Tuning an antibody interface against archaeal CutA

A lone tryptophan stood out among the many charged residues of the chosen site on CutA, a divalent-cation tolerance protein from Archaea. It lay on a strand, and the rest of the site took in neighboring loops and helices rich in lysine and arginine. The binder was an antibody Fv.

Target sequence: MMEETDSLVQIMTTVDSLKKAEVLARRLVEERYAACSQVLGPIKSTYWWEGRVERAEEWLIIFKTLNSLVEKATLEIERRHPYKTPEIILSGPHEASEGYLKWIKQVLGSE

Starting design: VH: QVQLVQSGAEVKKPGASVKVSCKAFGYTFTSYDIHWVRQAPGQGLEWVGWIDAGDGETNYAQKFQGRVTMTRDTSISTAYMELSRLRSDDTAVYYCARTLKSPHTEGVMGYWGQGTMVTVSS VL: DIQMTQSPSSVSASVGDRVTIACRASQSIDFLLNWYQQRPGKAPQLLIYAADELQSGVPSRFSGSGSGTDFTLTINSLQPEDFATYYCQQYLGGSPTFGGGTKLEIK

Folding the sequences together gives this model.
Amino acid sequence: MMEETDSLVQIMTTVDSLKKAEVLARRLVEERYAACSQVLGPIKSTYWWEGRVERAEEWLIIFKTLNSLVEKATLEIERRHPYKTPEIILSGPHEASEGYLKWIKQVLGSE
Amino acid sequence: QVQLVQSGAEVKKPGASVKVSCKAFGYTFTSYDIHWVRQAPGQGLEWVGWIDAGDGETNYAQKFQGRVTMTRDTSISTAYMELSRLRSDDTAVYYCARTLKSPHTEGVMGYWGQGTMVTVSS
Amino acid sequence: DIQMTQSPSSVSASVGDRVTIACRASQSIDFLLNWYQQRPGKAPQLLIYAADELQSGVPSRFSGSGSGTDFTLTINSLQPEDFATYYCQQYLGGSPTFGGGTKLEIK
Repeated sequence: MMEETDSLVQIMTTVDSLKKAEVLARRLVEERYAACSQVLGPIKSTYWWEGRVERAEEWLIIFKTLNSLVEKATLEIERRHPYKTPEIILSGPHEASEGYLKWIKQVLGSE
Repeated sequence: QVQLVQSGAEVKKPGASVKVSCKAFGYTFTSYDIHWVRQAPGQGLEWVGWIDAGDGETNYAQKFQGRVTMTRDTSISTAYMELSRLRSDDTAVYYCARTLKSPHTEGVMGYWGQGTMVTVSS
Repeated sequence: DIQMTQSPSSVSASVGDRVTIACRASQSIDFLLNWYQQRPGKAPQLLIYAADELQSGVPSRFSGSGSGTDFTLTINSLQPEDFATYYCQQYLGGSPTFGGGTKLEIK
């Protein structure tokens, strides 16, 4: 049953400029890999690189999509991402208000 | 002071193989990709492929699939490109190039070797 | 396979001029576009990455713009050392391709 197996999932990724975040966020929504996206930032990232702890300013993108689209969406994010090894974190499945989940399913065509 | 130093010029006959080296200095070799790009005399730049110096993963341009092998030796911070079954149109300068900063700038060739001329004469 | 088309193939200009060089991708590459300068007999050097990000040490007279399929390299106030060939290069999906190059000749 399509609706019984389809649930809200969030996909999170980061990029190093607001402009890049907005381009990636727009692309995934325009191509219907996600119903919507949100860009948050700047954030201060702390991470290991070349044996040292480094800092950077980044922007977090959150995509709202359906579980059935996660594989395709993840591949497209990787393909268009400027990083070789981008952060791509899946969060879900999530419960959502009935109206919100219905809207997501209508936008992404899985009714 | 990132520096890439390539091996010297080579003259080869058609059908032979060539192996060009690219020794890295001034950074952590295993943290970056090394790209290989060639340029035939009077022509533009042509991407050959890349190797991840850390895990040895490779990606080759379709044109070179089956003829090129990229390897590295992490103990001496050196990448290699070997091209087999050479033909006269493989005559070119072969460059190695390192990416800017691996997690953030894949496919951006920030630092280039001096080039290695490979001449294939019949 | 993403084809990159540069225009013009060559251009002549005078010191002090403003020059623009165009690059078009066969499909949208968003901002995943680099510009390189190659002086005669030398290895290429990175000028611009991610369409408009100036590489460290590159003079501010160089700039990049564009997104999607159409990109421009601009040189404001051309200098004698800018005599070179310029290449664009896309890197969508980690599989680069180069444009054919634009040769800049300074009168």

All structures and binding outcomes here were computed, and none was checked by experiment. Binder residues carry HC for the heavy chain or LC for the light chain, and residues without a prefix belong to the target. Numbering is sequential along each chain.

In the starting model, HC Thr28, HC Ser31 and HC Tyr32 gathered around Trp49 and Glu50. HC Asp33 and HC Asp52 formed salt bridges with Lys84, while CDR-H3 stretched from Trp49 to the loop containing Pro82 and Tyr83. The light chain faced the basic helices. A script chose the substitutions, and each step was built on the running best and compared with it.

The first step, HC E57K/S102G, left the prediction essentially unchanged. HC position 57 in CDR-H2 had no stable target contact as either glutamate or lysine. In CDR-H3, HC Ser102 had rested against Trp49, which glycine only grazed, and the hydrogen bond from HC His104 to Tyr47 also disappeared. These contacts seemed dispensable, but the starting design remained the running best.

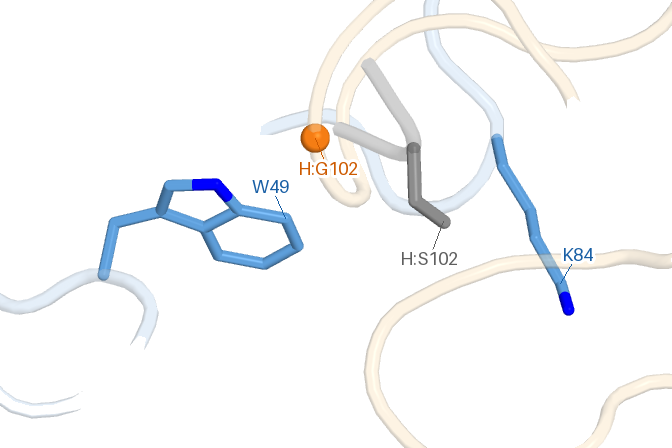
HC S102G is shown with target Trp49 and Lys84, with the old side chain in gray, the new residue in orange and the target in blue. The close-ups each come from a single predicted structure, whose polar contacts are dashed; the description keeps to bonds found in a majority of the models.

Step 2, HC Y32T/E106D, was strongly disfavored by the calculation. HC Tyr32 had lain against Trp49 and Glu50 and hydrogen-bonded to the latter, while HC Glu106 had bonded to the backbone of Pro82 and Lys84. Both replacements were shorter and may have fallen short of their partners. The variant could not be placed reliably on the target, so its contacts were unknown.

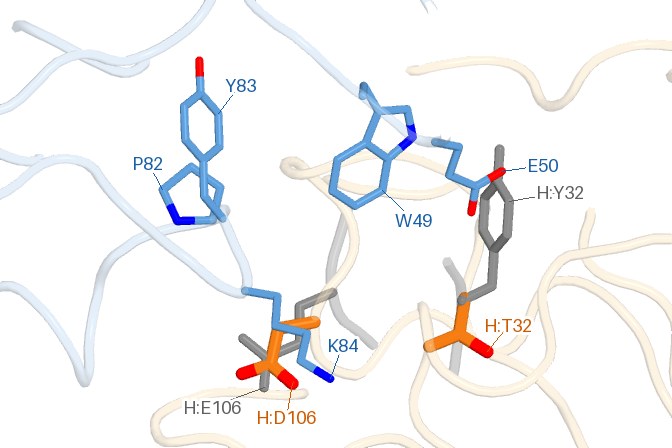
HC Y32T/E106D is shown with target Trp49, Glu50, Pro82, Tyr83 and Lys84.

Step 3 paired HC T28D with LC G93H, and the predicted effect was strongly negative. HC Thr28 had hydrogen-bonded to Glu50, where an aspartate would probably meet repulsion. LC Gly93 in CDR-L3 had made a main-chain hydrogen bond with Arg79, which a larger residue might disturb. No dependable model of the complex emerged, and either change could have been responsible.

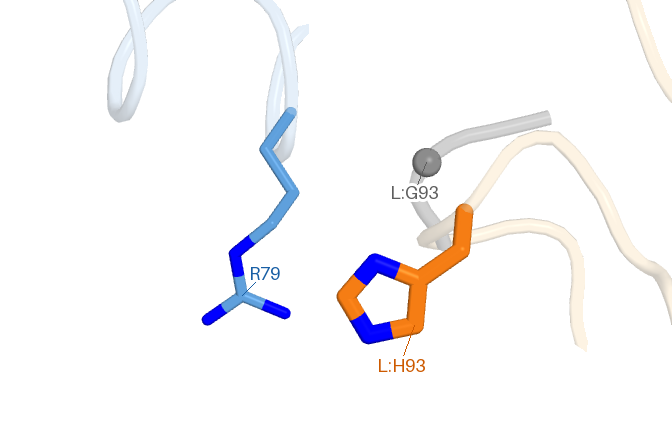
LC G93H is overlaid on the earlier design's pose beside target Arg79.

In step 4, HC H104Q was expected to reduce affinity greatly. The CDR-H3 histidine had hydrogen-bonded to Tyr47 and Tyr83 and leaned against Tyr83. With glutamine, the binding orientation became uncertain. Glutamine can also donate and accept hydrogen bonds, so the result suggested that the flat, rigid ring mattered in addition to its polarity.

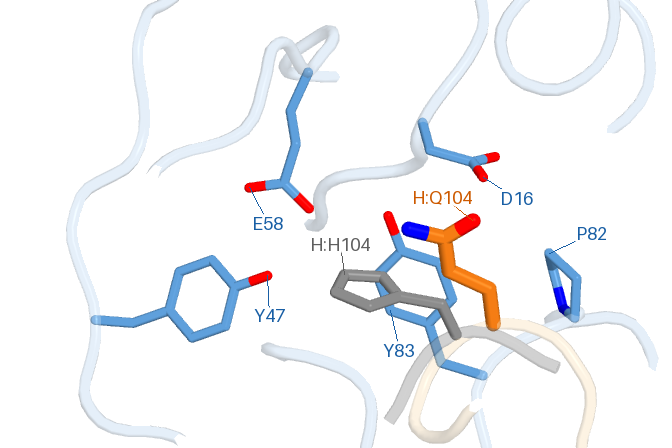
HC H104Q appears with target Tyr47, Pro82 and Tyr83 among the surrounding residues.

Step 5 combined HC T28Y with LC L92T, which the calculation heavily disfavored. Tyrosine may have been too bulky for the threonine's place against Glu50. LC Leu92 had nestled against Arg79 and Arg80, and a smaller, polar threonine would cover less of their long side chains. The variant had no trustworthy pose with which to examine either idea.

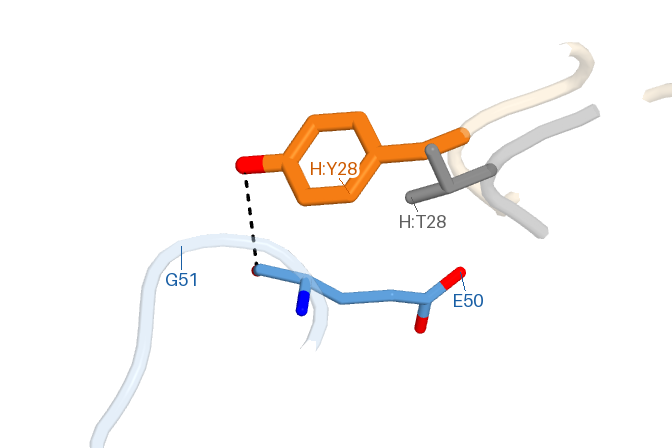
HC T28Y is shown beside target Glu50 and Gly51.

The predicted effect of step 6, HC T105S, was neutral. This CDR-H3 threonine had only brushed Pro82, and serine made similarly faint contact with Pro82 and Lys84, so the lost methyl group apparently did little. HC Tyr32 gained a hydrogen bond to Trp49 without evident benefit. The substitution was not kept.

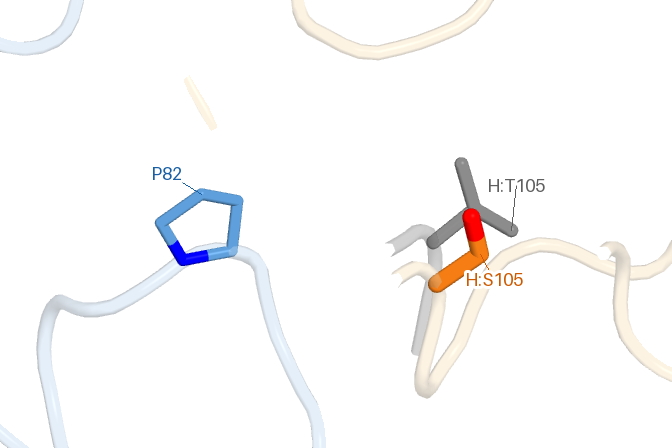
HC T105S is shown near target Pro82.

Step 7, LC D52S/L92F, had a large negative predicted effect. Serine removed the CDR-L2 charge that had paired with Lys19, and phenylalanine put a rigid ring where leucine had fitted against Arg79 and Arg80. Lost attraction and crowding were both plausible, but the complex was too uncertain to distinguish them.

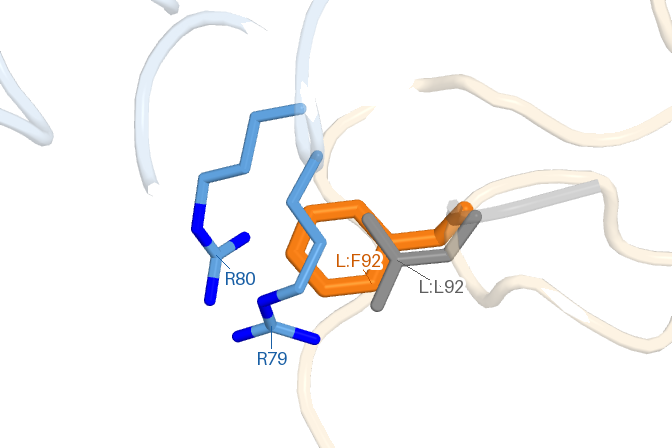
LC L92F is superimposed on the earlier design's pose with target Arg79 and Arg80.

LC Q27D/D30I, in step 8, was expected to reduce affinity sharply. Within CDR-L1, LC Gln27 had scarcely reached Arg79, whereas LC Asp30 had touched Val23 and formed salt bridges with Arg27 and Arg80. Isoleucine might suit the valine but could not balance the arginines. That was a likely cost, although the substitutions were not separated and no reliable pose was found.

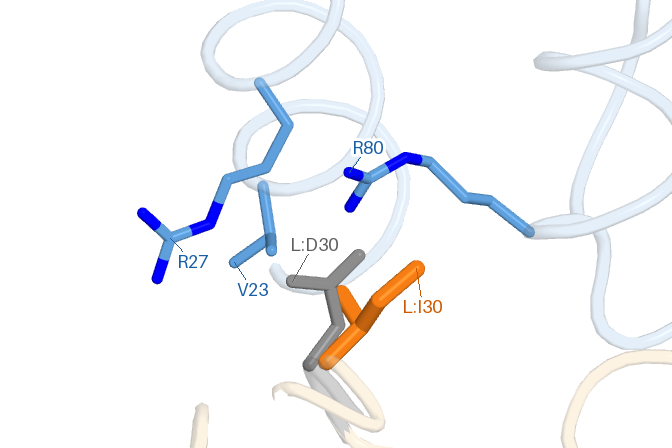
LC D30I is shown among target Val23, Arg27 and Arg80.

Step 9, HC E57K/E106K, was strongly favored by the calculation. HC Lys106 kept the main-chain bond to Pro82 and the packing against Lys84. It exchanged the glutamate's hydrogen bond to the Lys84 backbone for bonds to the backbone of Glu78 and His81, and it also lay along Tyr83. Carbonyl oxygens exposed at the end of a helix are good partners for a lysine, which may explain the gain. HC Lys57 again made no stable contact, pointing toward HC Lys106 without isolating it. Both substitutions entered the new running best.

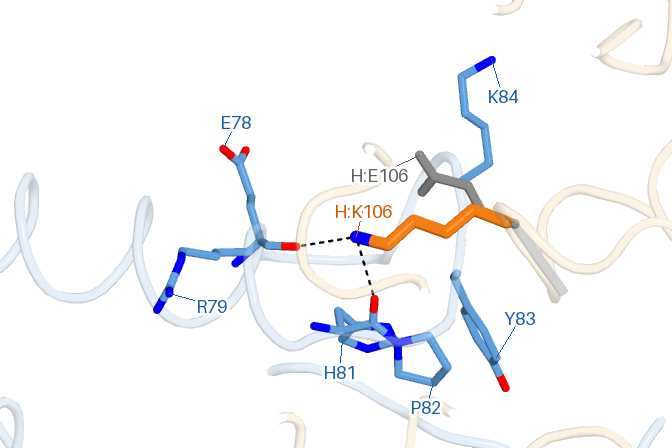
HC E106K is shown with target Glu78, Arg79, His81, Pro82, Tyr83 and Lys84.

For step 10, HC Y27D/D33F, the predicted effect was strongly negative. HC Tyr27 had hardly touched Glu50, but aspartate brought a like charge close to it, and neighboring HC Thr28 lost its hydrogen bonds to that glutamate. HC Phe33 still lay against Lys84 but could not form the salt bridge. A new backbone hydrogen bond from HC Ser31 to Lys84 apparently failed to offset the poorer charge matching.

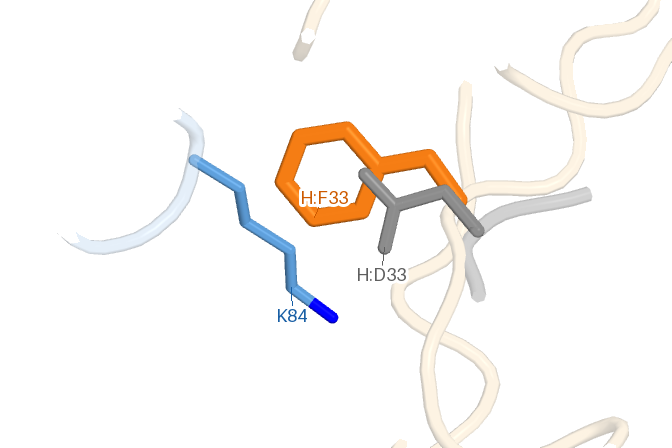
HC D33F is shown beside target Lys84.

Step 11 introduced LC L32Y, which was expected to reduce affinity substantially. The CDR-L1 leucine had sat against Arg80 and Pro82. Tyrosine retained the Pro82 contact and hydrogen-bonded to the Arg80 backbone, but LC Phe31 parted from Pro82, and LC Leu92 and LC Gly93 lost their hold on Arg79. The larger ring seemed to gain its bond by displacing its neighbors.

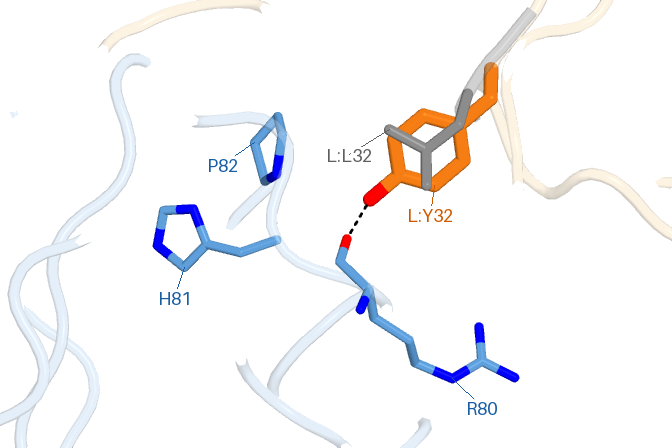
LC L32Y appears with target Arg80, His81 and Pro82.

LC A50Y, in step 12, was disfavored by the calculation. The CDR-L2 alanine had only skimmed Lys20, whereas tyrosine pressed against Lys19 and Lys20. LC Phe31, however, left Lys20 and Pro82 for Lys19. The added bulk probably cost more by disturbing this phenylalanine than it returned in direct contact.

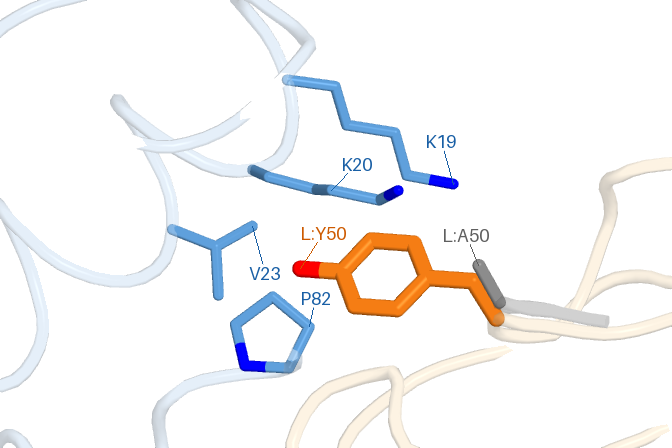
LC A50Y is shown with target Lys19, Lys20, Val23 and Pro82.

Step 13 joined HC S102G with LC P96A and made no appreciable difference to the prediction. Glycine again loosened the contact with Trp49, and LC position 96 in CDR-L3 had no lasting target contact in either form. Elsewhere, Lys20 gained a hydrogen bond to the LC Ala50 backbone and a salt bridge with LC Asp52, while HC Asp33 lost its packing against Lys84. Neither substitution was carried forward.

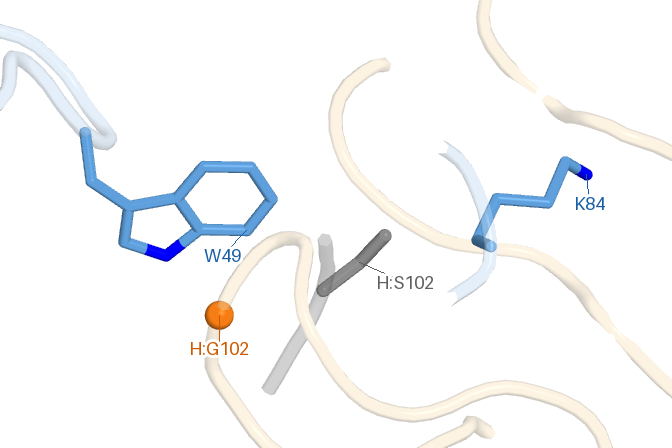
HC S102G is shown with target Trp49 and Lys84.

In step 14, LC A51E was expected to enhance affinity. The alanine had made no stable contact, but glutamate reached Lys19 and formed a salt bridge alongside that of LC Asp52. An unused CDR-L2 position thus appeared to add a complementary charge without displacing its neighbors. This design became the running best.

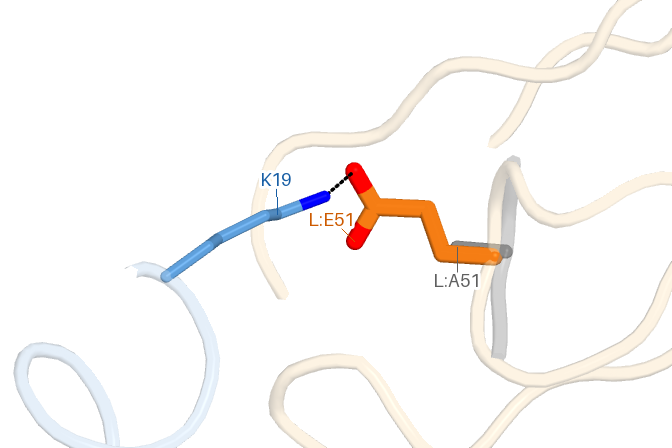
LC A51E is shown beside target Lys19.

Step 15, LC E53R, had a negative predicted effect. In the running best, LC Glu53 formed a salt bridge with Lys20. Arginine turned instead to Asp16, making a salt bridge and a hydrogen bond to its backbone. The exchange suggested that an acid suited this lysine-bearing stretch of helix better, even though the base found a partner of its own.

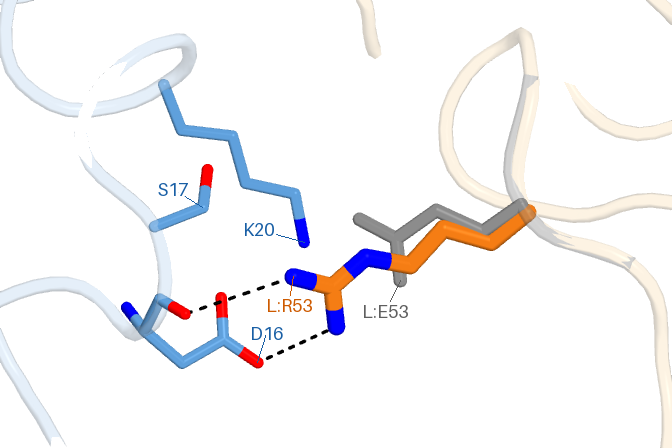
LC E53R appears with target Asp16, Ser17 and Lys20.

Step 16 made the substitution HC K106G, and the calculation disfavored it. By then the lysine bonded to the backbone of Glu78, Arg79, His81 and Pro82 and ran along Pro82, Tyr83 and Lys84. Glycine kept only a glancing contact with Lys84, and renewed packing of HC Ser102 against Trp49 did not make up the difference. This single change supported a contribution from the lysine side chain itself.

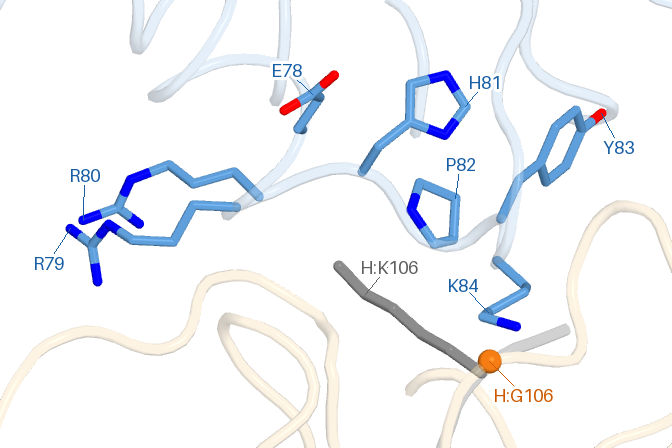
HC K106G is shown with the target segment from Glu78 to Lys84.

LC G93F, in step 17, was expected to reduce affinity. Phenylalanine preserved the main-chain bond with Arg79 and added packing against it, while LC Ser28 and LC Asp30 gained contacts with Arg80. The contacts did not explain the decline. One possibility was that CDR-L3 needed a backbone shape more easily adopted by glycine.

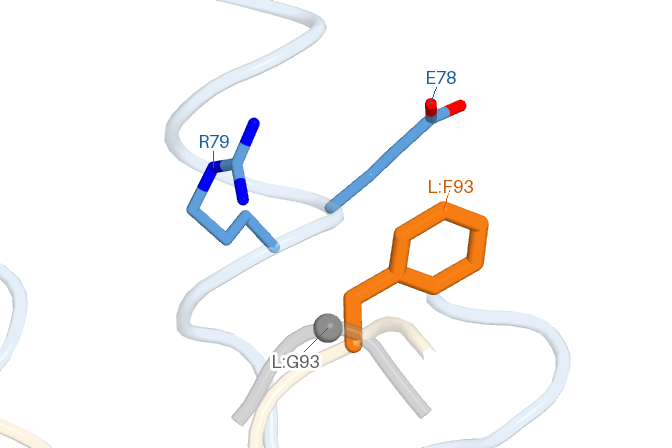
LC G93F is shown near target Glu78 and Arg79.

The best design overall was therefore that of step 14, carrying HC E57K/E106K and LC A51E. It was strongly favored over the start by the calculation, and its interface was predicted with confidence.

Final design: VH: QVQLVQSGAEVKKPGASVKVSCKAFGYTFTSYDIHWVRQAPGQGLEWVGWIDAGDGKTNYAQKFQGRVTMTRDTSISTAYMELSRLRSDDTAVYYCARTLKSPHTKGVMGYWGQGTMVTVSS VL: DIQMTQSPSSVSASVGDRVTIACRASQSIDFLLNWYQQRPGKAPQLLIYAEDELQSGVPSRFSGSGSGTDFTLTINSLQPEDFATYYCQQYLGGSPTFGGGTKLEIK

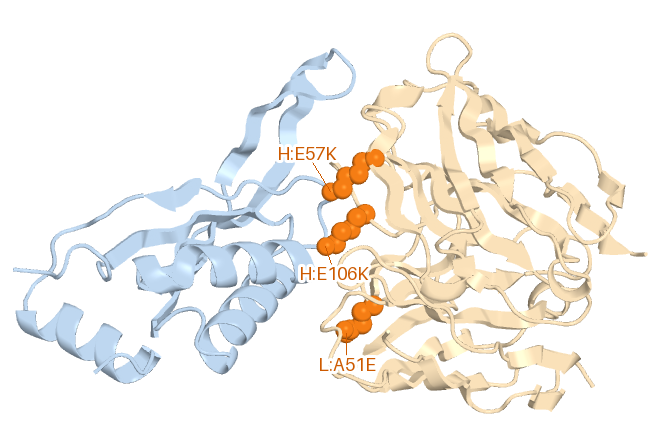
The final complex is shown with the target in pale blue, the binder in pale orange and the side chains that differ from the start as orange spheres.

Taken together, the predictions favored a binder that met the basic side chains of CutA with acids: LC Glu51 and LC Asp52 at Lys19, LC Glu53 at Lys20, LC Asp30 at Arg27 and Arg80, and HC Asp33 and HC Asp52 at Lys84. Where the target offered backbone, from Glu78 to Pro82, they favored the long, positive HC Lys106. They also preferred histidine to glutamine at HC position 104, which in the final model lay against Trp49 and Lys84 and made a main-chain bond with the latter. HC Thr28 and HC Tyr32 held the patch around Trp49 and Glu50, and LC Phe31, LC Leu32 and LC Leu92 supplied nonpolar packing against the helices and Pro82. Several of these positions were changed only in pairs or not at all, so their individual importance remained an inference.

The changes to avoid, by the same predictions, were new aromatic rings at LC positions 32, 50 and 93, a positive charge at LC position 53, loss of the HC Lys106 side chain and, less certainly, acids near Glu50. HC positions 57, 102 and 105 and LC position 96 appeared tolerant of the substitutions tried. Added contacts were favored when they matched the local charge and left the neighboring packing intact.